User: The target is a response regulator transcription factor from Eggerthellaceae, possibly just one domain of it, and the binder is an antibody Fv.

Target sequence: MSAWKNLSLRRAEPPTQGGQSLETFIDQNLVAYGAARQLSKREAEVLRLVLLGKDNQNIATAMHLAPSTVKVHMHHILQKAERSNRKELIQDFWEFS

Starting binder: VH: EVQLVESGGGLVQPGGSLRLSCAASGFTISDYKMHWVRQAPGKGLEWVASIRLKYDRISYADSVKGRFTISADTSKNTAYLQMNSLRAEDTAVYYCARQGRNFGLLGLLRGGMDYWGQGTLVTVSS VL: DIQMTQSPSSLSASVGDRVTITCRASQSIINFLAWYQQKPGKAPKLLIYSADNLQSGVPSRFSGSRSGTDFTLTISSLQPEDFATYYCQQDYNPPYTFGQGTKVEIK

Predicted starting complex, target first:
């Protein structure tokens, strides 16, 4: 698989319809995933932005948090999901879903 | 090699029960989403149920909710479909299928049902 | 429930023809769609996953594409072994519905 095929979701969809559909899919499945992994409300918010492709700096800005606080949340999410890194965490969510 | 082998089909009267088995080899069943899909004679494919053991996630088609139960036994590497209160419209070939793991960058590529069994016929008739 | 509407229900074609089959989802399913081929008396065979990714071992004459909620399976040059029934399936949310099928027959 090439990296450009993974990016097609962001390019091929009309911004309003495609963006809302992906966010809807994430929001619906994140409720169940967060319950299964015992995520806090803030941890679920961080994960939502991770799944939408935001880096830690963007997440910190969006949530009005220091970047170090976002890193702490990420650490806790990774522990609760029993995953070692961001890539594995994202994969865990998609396989759950 | 990956193989799925269904068994347990047969002739049963309405209101009866059957238990289907799907014996898997060449992979560990708890690592994959497993499906039951049926096809009535001369008709199209109909999804019936799914189980993802690792995440304790199960779903059913509305037509079978409350009557069918999907399960799996990791020690036997086998998935099951318990079918109760059978009706004439449940007559079909029942396939089990494995869904390929999500892959690609960030895990966004969803696999399809990449391996299927041969099917087992269930006939519900008076 | 997400409805998957295939068109046409059947078609007749000759060896060498370019064949297109379409599948429309009743709502956005992103690219979470697969295509299957089924011959009489056999289990379905996966052709395309995630709308446009060719499954390993499937001939390159098969391809998939997406435009919004419309999905297309294309066979660029029909071969004798391609006469079969084709199904799309969404894997966005359960129930994971199939289209009704498209039978491709010899002309």
């Amino acid at each position: 698989m090439s990296a450009w095929k993974n990016l097609s979701l962001r390019r091929a969809e009309p911004p309003t319809q495609g963006g809302q559909s992906l966010e809807t899919f994430i929001d619906q499945n994140l409720v169940a995933y967060g319950a299964a992994r015992q995520l806090s409300k803030r941890e679920a918010e961080v994960l939502r932005l991770v799944l939408l492709g935001k880096d830690n700096q963007n997440i910190a800005t969006a949530m009005h948090l220091a970047p170090s606080t976002v890193k702490v949340h990420m650490h806790h999410i990774l522990q609760k999901a029993e995953r070692s890194n961001r890539k594995e965490l994202i994969q865990d969510f998609w396989e759950f879903s | 090699e990956v193989q799925l082998v269904e068994s347990g089909g047969g002739l049963v009267q309405p209101g009866g029960s059957l238990r289907l088995s799907c014996a898997a080899s060449g992979f560990t069943i708890s690592d994959y989403k497993m499906h039951w899909v049926r096809q009535a004679p001369g008709k199209g494919l109909e999804w019936v149920a799914s189980i993802r053991l690792k995440y304790d996630r199960i779903s059913y088609a509305d037509s079978v909710k409350g009557r069918f139960t999907i399960s799996a036994d990791t020690s036997k590497n086998t998935a099951y479909l318990q079918m109760n209160s059978l009706r004439a419209e449940d007559t079909a070939v029942y396939y089990c299928a494995r869904q390929g793991r999500n892959f690609g960058l960030l895990g966004l590529l969803r696999g399809g049902m990449d391996y299927w069994g041969q099917g087992t016929l269930v006939t519900v008739s008076s | 429930d997400i409805q998957m509407t295939q068109s046409p229900s059947s078609l007749s074609a000759s060896v060498g023809d370019r064949v297109t089959i379409t599948c429309r989802a009743s709502q956005s399913i992103i690219n979470f769609l697969a295509w299957y081929q089924q011959k009489p008396g056999k289990a379905p065979k996966l052709l395309i996953y995630s709308a446009d990714n060719l499954q390993s071992g499937v001939p390159s004459r098969f391809s998939g594409s997406r435009s919004g909620t419309d999905f297309t399976l294309t066979i660029s040059s029909l071969q004798p072994e391609d006469f079969a029934t084709y199904y799309c399936q969404q894997d966005y949310n359960p129930p994971y519905t199939f289209g009704q099928g498209t039978k491709v027959e010899i002309k």

Where is the site?

Model: It is a mostly helical surface. The heavy chain mainly meets the target's end, from I90 to S97, while the light chain meets target S21 through Q28. Numbering is sequential along each chain. All structures and binding outcomes here come from computation, not experiment. Each mutant is compared with the template, the best design so far.

User: Does light I30V with light Y96R damage the interface?

Model: No, the prediction is that binding benefits, and this mutant becomes the template. In CDR-L1, isoleucine rests against target L22; the smaller valine, with the binder repositioned, also reaches L7 and S21. Light 96, in CDR-L3, only grazes target S97 either way. A better hydrophobic fit is plausible, but neither substitution is tested alone.

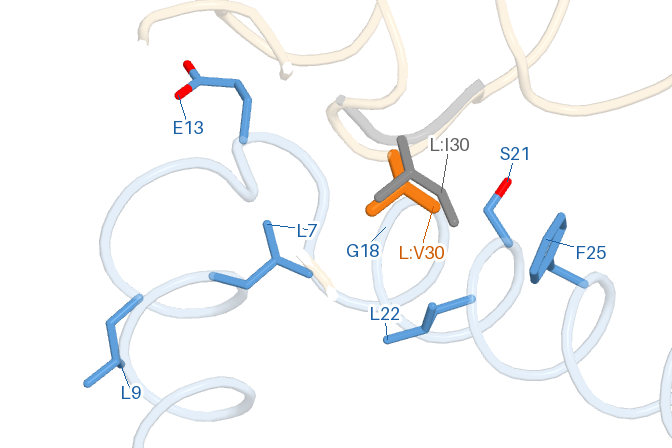
Light I30V near target L7, S21 and L22, with the old side chain gray, the new one orange and target residues blue. Only one of the repeated predictions is pictured each time, with dashes for its possible hydrogen bonds; only those that persist from model to model count as bonds in the text.

User: Does heavy L106S give the target a stronger partner?

Model: No, a roughly equivalent one is predicted, so the template stays. This CDR-H3 leucine lies against target I90, and its backbone hydrogen-bonds to W94. The binder shifts and the small, polar serine keeps neither contact, which suggests they are dispensable here.

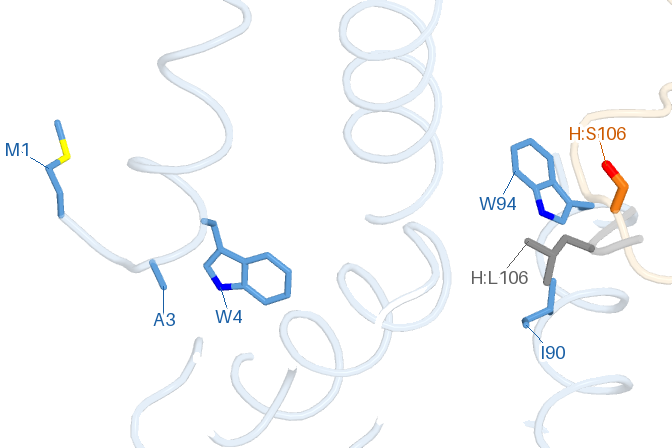
Heavy L106S near target I90 and W94.

User: Gain, loss or no change from heavy R57G?

Model: A large predicted loss. This CDR-H2 arginine hydrogen-bonds to target N29 and the F96 backbone, and lies against F96. Glycine has no side chain to do any of that. Arginine's long reach and hydrogen-bond donors seem to suit this spot.

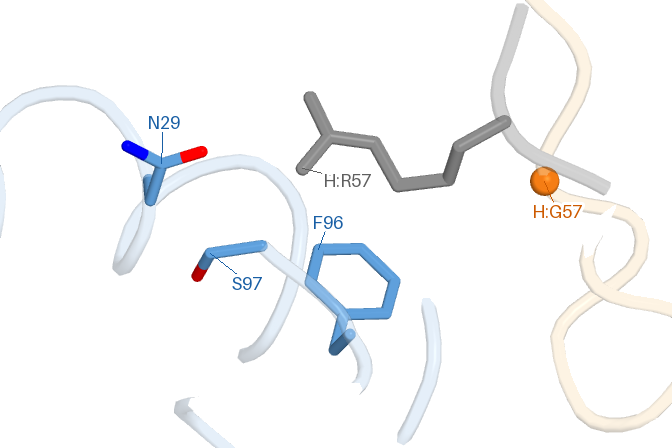
Heavy R57G near target N29 and F96.

User: With heavy R52N and heavy G100A, should we expect the binder to improve?

Model: Yes, improvement is expected, and both enter the template. In CDR-H2, arginine's salt bridge to target E95 gives way to a hydrogen bond from asparagine to the E95 backbone. Heavy 100 has no stable contact before or after, though alanine may stiffen CDR-H3. Either substitution could be responsible.

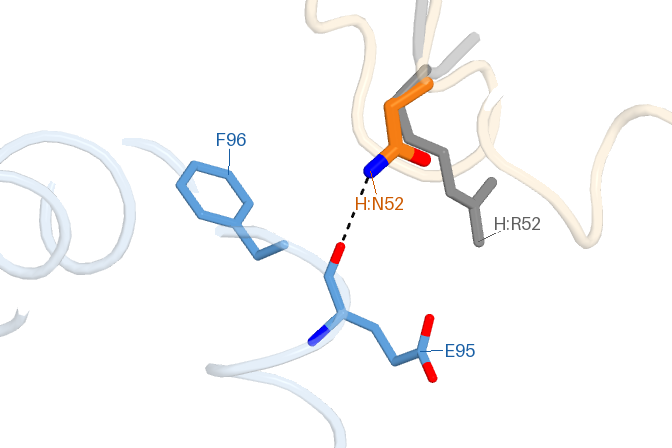
Heavy R52N near target E95 and F96.

User: Is binding gained or reduced with heavy Y55W?

Model: Reduced, in the prediction. This CDR-H2 tyrosine hydrogen-bonds to target D92 and nestles against D92, E95 and F96. Tryptophan loses that bond and lies against target Y33, A36, R37 and F96. As the binder moves, heavy N102 loses its backbone bond to target E95. Heavy K54 gains a salt bridge to target D92 but nears the positive R37. The bigger ring apparently fits less well.

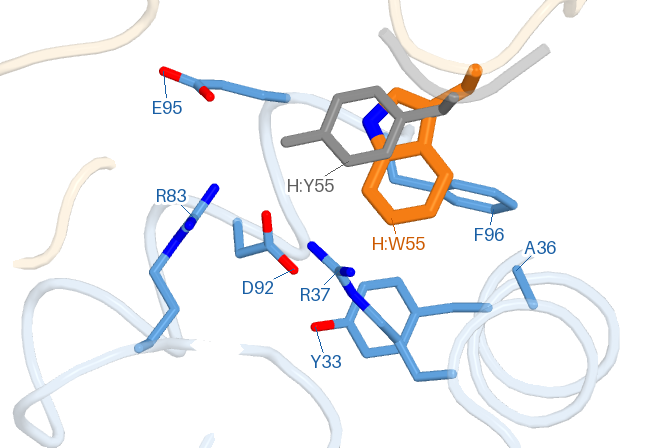
Heavy Y55W among target Y33, R37, D92, E95 and F96.

User: Is binding diminished in the light D52E mutant?

Model: No, it is predicted to be undiminished, though no better, so the aspartate stays. Neither acid at this CDR-L2 position holds a contact with the target, so the extra length probably has little to act on.

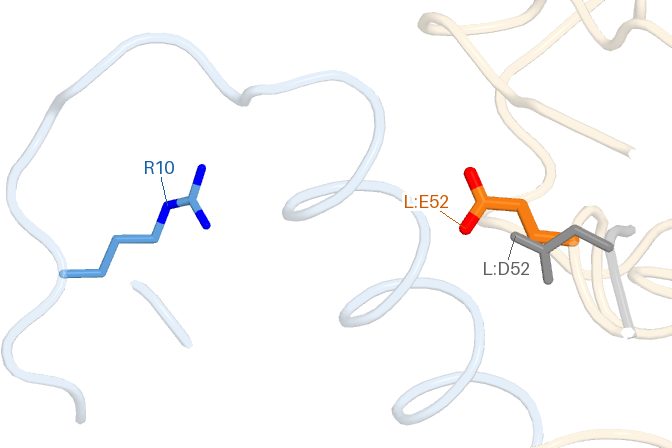
Light D52E near target R10.

User: Would heavy L108G with light Y92F harm the interface?

Model: Yes, predicted binding suffers badly. In CDR-L3, phenylalanine stays against target F25 but lacks the hydroxyl for tyrosine's hydrogen bond to the S21 backbone. Heavy L108, in CDR-H3, has no lasting contact in this template, and glycine just brushes target W94. The binder shifts, and heavy N102 loses its bonds to target W94 and E95, despite new contacts elsewhere. The missing hydroxyl, a looser loop or both could be the cause.

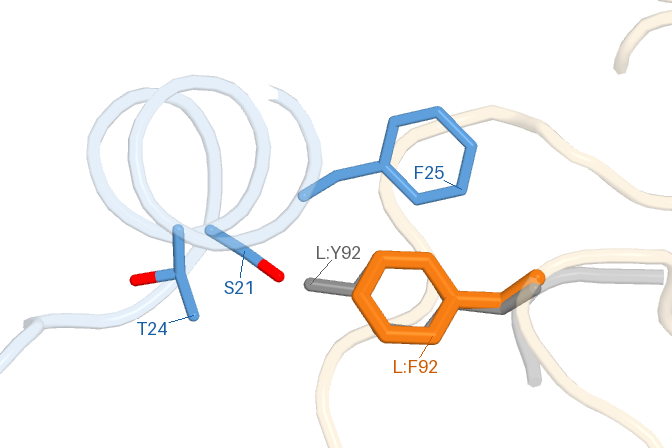
Light Y92F near target S21, T24 and F25.

User: Do heavy R57H and heavy L106E make a stronger partner?

Model: No, a much weaker one is predicted. The shorter histidine loses arginine's backbone bond to target F96 and hardly reaches that residue. At heavy 106, glancing contacts move from target I90 and W94 to A3 and N6. Heavy N102 also loses its bond to target E95. The earlier glycine result points to the missing arginine, though the glutamate may contribute.

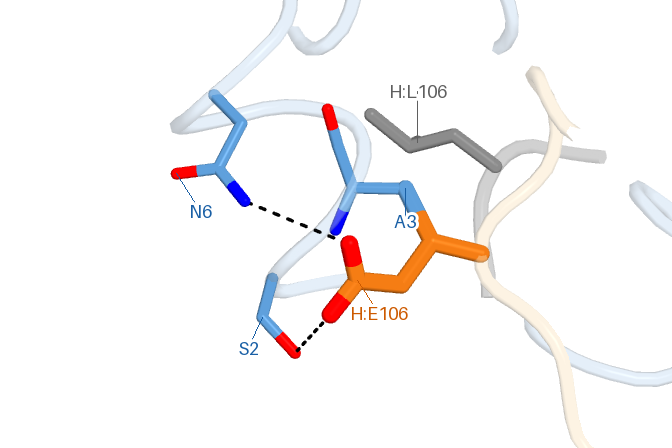
Heavy L106E near target S2, A3 and N6, with the old binder laid onto the new pose.

User: Is heavy Y55F with heavy G104N a gain, a loss or no change?

Model: A predicted loss. Phenylalanine keeps tyrosine's contacts with target D92, E95 and F96, but cannot hydrogen-bond to D92. Heavy 104, in CDR-H3, stays clear of the target. In the altered pose, heavy K54 gains salt bridges to target D92 and E95, while heavy N102 loses its bonds to W94 and E95. The hydroxyl may matter, but G104N could also disturb the loop.

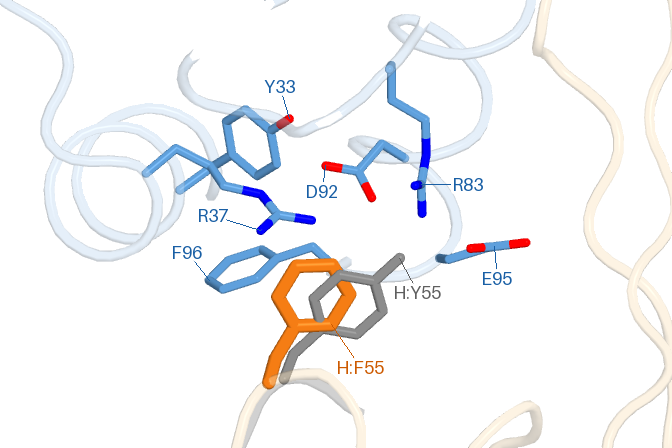
Heavy Y55F near target D92, E95 and F96.

User: Should light S28N improve the binder?

Model: No, expect no meaningful change, so it is not kept. In CDR-L1, serine skims target S21, and the larger asparagine sits more closely against it. That extra contact seems to be worth little.

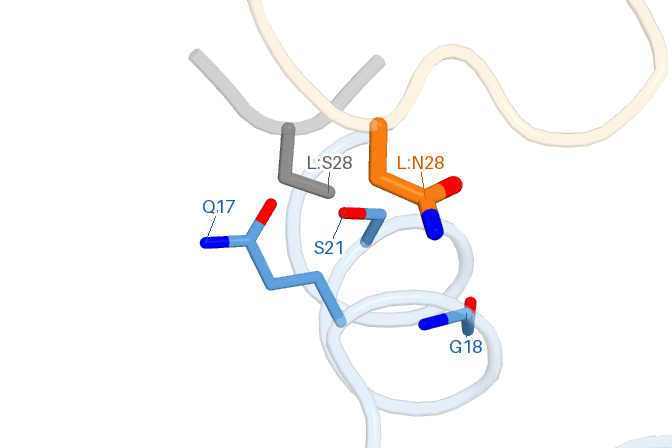
Light S28N near target Q17, G18 and S21.

User: Does light D52N raise or reduce binding?

Model: Neither; predicted binding is about unchanged, and the template stays. Removing the charge brings only a faint contact with target E13 where there was none. Like the glutamate, this suggests the position is peripheral.

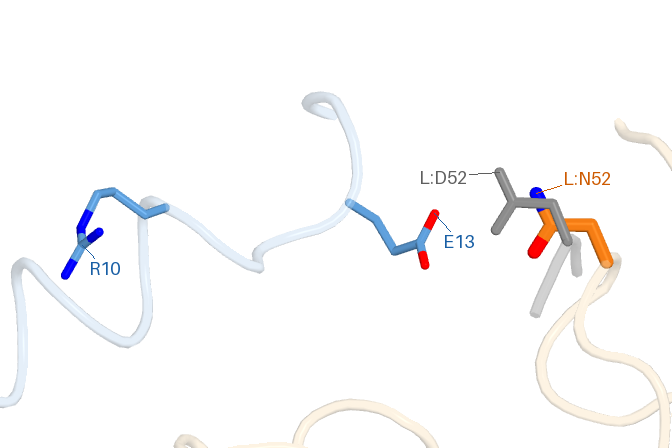
Light D52N near target R10 and E13.

User: Does heavy F103K diminish binding?

Model: No, the model has it enhanced, and the lysine joins the template. Neither side chain at this CDR-H3 position keeps in touch with the target, so the contacts don't explain the gain. An effect on loop shape or overall charge is only a guess.

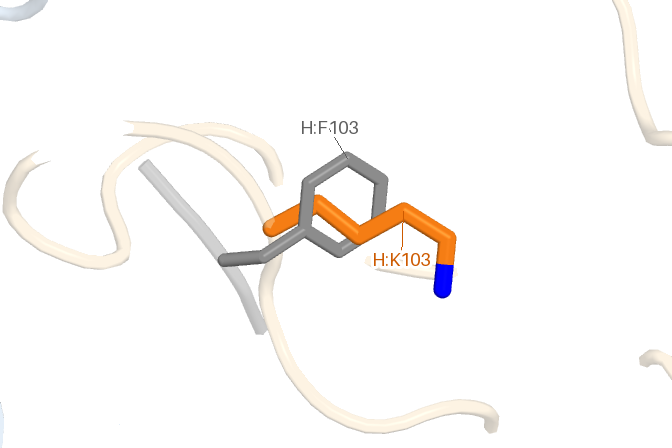
Heavy F103K, with the old binder laid onto the new pose and no target residue close enough to draw.

User: Is the interface damaged by heavy R57L with heavy L106F?

Model: Yes, predicted binding suffers greatly, and the mutant cannot be placed reliably on the target, so its contacts are unknown. In the template, heavy R57 holds target F96, and heavy L106 rests against target K87 and I90. Leucine cannot supply arginine's hydrogen bond, and phenylalanine adds bulk, but their effects cannot be separated.

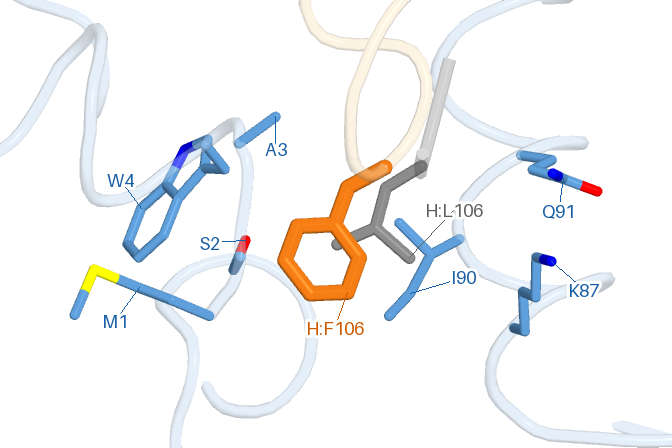
Heavy L106F near target K87, I90 and Q91, with the mutant laid onto the earlier design's pose.

User: Does the target get a stronger partner from light V30T with light F32Y?

Model: No, a weaker one, as modelled. Both CDR-L1 positions keep their neighbors: target S21 and L22 for light 30, and target F25 for light 32. The contacts therefore don't account for the decline. Each substitution adds a hydroxyl beside a hydrophobic residue, which may be unfavorable.

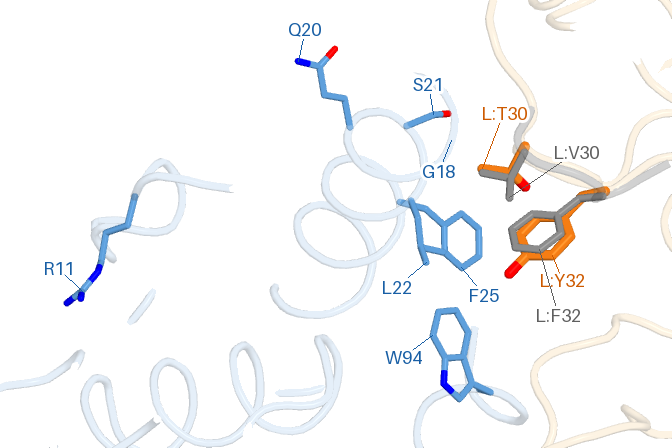
Light V30T and F32Y near target S21, L22 and F25.

User: Gain, loss or no change from heavy L108Y with light S28N?

Model: Little predicted change, so neither is kept. In this template, heavy L108 lies against target A3, W4 and W94. Tyrosine keeps W94 and trades the others for E13, P14, P15 and I90, while the light asparagine adds a backbone bond to target S21. The binder shifts and heavy R101 loses its salt bridge to target E95, so gains and losses may cancel.

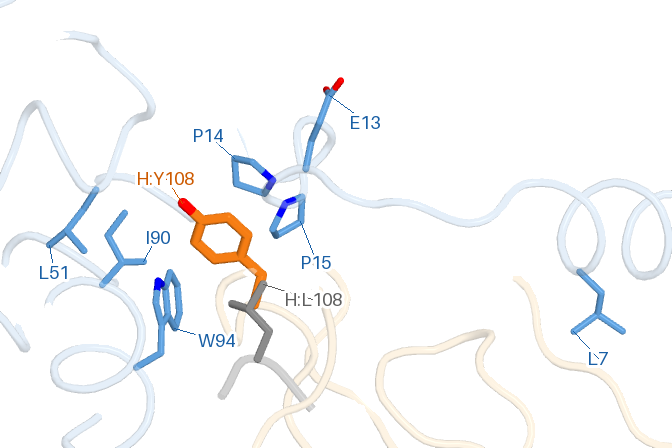
Heavy L108Y near target P14, P15, I90 and W94.

User: If we introduce heavy Y55E and heavy L106G, should the binder improve?

Model: No, expect a steep decline. Glutamate still meets target F96 and forms a salt bridge with R37, but it puts a negative charge beside D92, tyrosine's former hydrogen-bond partner. Glycine gives up leucine's hold on target K87 and I90 for fleeting contacts, and heavy N52 loses its bond to target E95. Repulsion and the lost ring are plausible causes, though the glycine may share the blame.

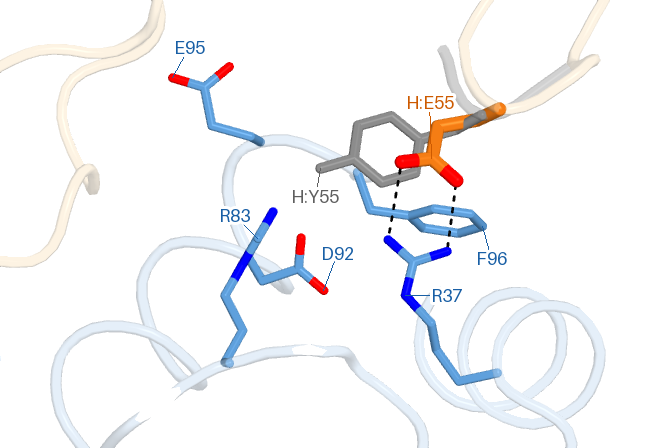
Heavy Y55E near target R37, D92 and F96.

User: Is binding gained or reduced with heavy K54G and light S28A?

Model: Neither, by the prediction, so the template stands. Glycine removes a CDR-H2 positive charge close to target R83, but heavy R101 loses its salt bridge to target E95, perhaps offsetting the relief. Light 28 only brushes target S21 either way.

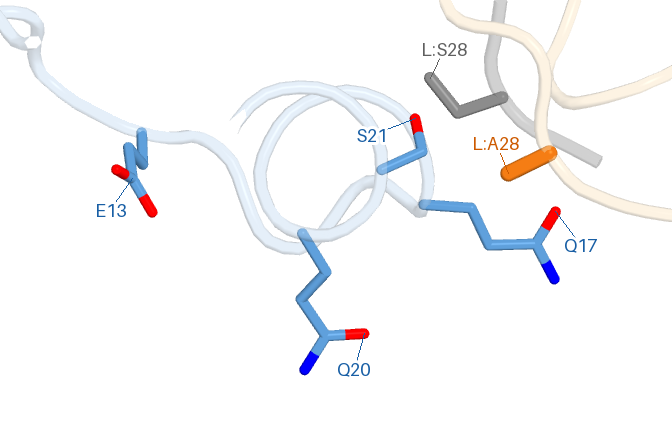
Light S28A near target Q20 and S21.

User: Is binding diminished by light Q27T with light S28K?

Model: No, it is expected to hold about level, and neither is adopted. The binder moves, but light 27 stays off the target and lysine, like serine, merely skims target S21. This edge of CDR-L1 appears tolerant.

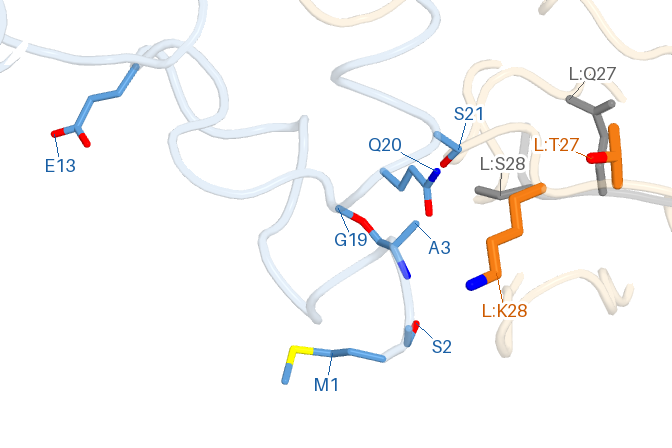
Light S28K and Q27T near target G19, Q20 and S21.

User: Which design is best overall?

Model: The one carrying light I30V and Y96R with heavy R52N, G100A and F103K. It is predicted to bind far better than the start, with a confidently modelled interface.

Final sequences: VH: EVQLVESGGGLVQPGGSLRLSCAASGFTISDYKMHWVRQAPGKGLEWVASINLKYDRISYADSVKGRFTISADTSKNTAYLQMNSLRAEDTAVYYCARQARNKGLLGLLRGGMDYWGQGTLVTVSS VL: DIQMTQSPSSLSASVGDRVTITCRASQSIVNFLAWYQQKPGKAPKLLIYSADNLQSGVPSRFSGSRSGTDFTLTISSLQPEDFATYYCQQDYNPPRTFGQGTKVEIK

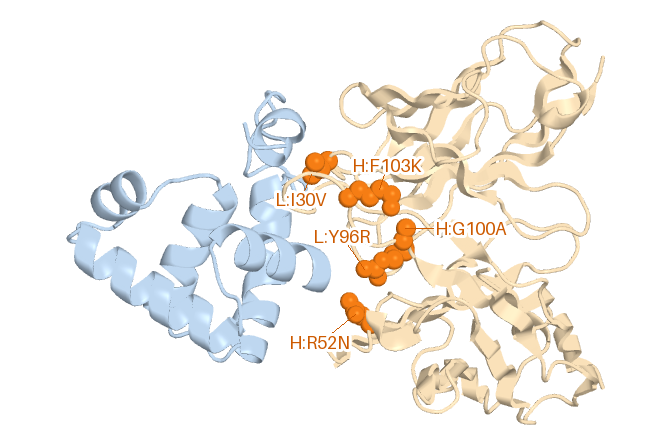
The final complex, with the target pale blue, the binder pale orange and side chains that differ from the start as orange spheres.

User: What does this target want from a binder?

Model: The predictions favor a close hold on target D92 to F96. Heavy 57 suits arginine, which reaches F96 and bonds to its backbone. Heavy 55 suits tyrosine, with a ring against E95 and F96 and a hydroxyl for D92. Heavy N52 and N102 add hydrogen bonds to the target backbone, and several weaker mutants lose bonds from them. Heavy R101 pairs with target E95, though some mutants lose that bridge without a net cost.

Around target S21, L22 and F25, the predictions favor hydrophobic light V30 and F32, with light Y92 offering both a ring and a hydroxyl, although that evidence comes from paired substitutions. Away from direct contact, heavy 103 fares better as lysine than as phenylalanine. Light 27, 28 and 52 tolerate the changes tried, and heavy 106 accepts serine.

The predictions argue against shortening heavy R57, replacing heavy Y55 with a bulkier ring or an acid, and adding hydroxyls at light 30 and 32 together. They also give no reason to chase new salt bridges at the expense of the existing hydrogen bonds.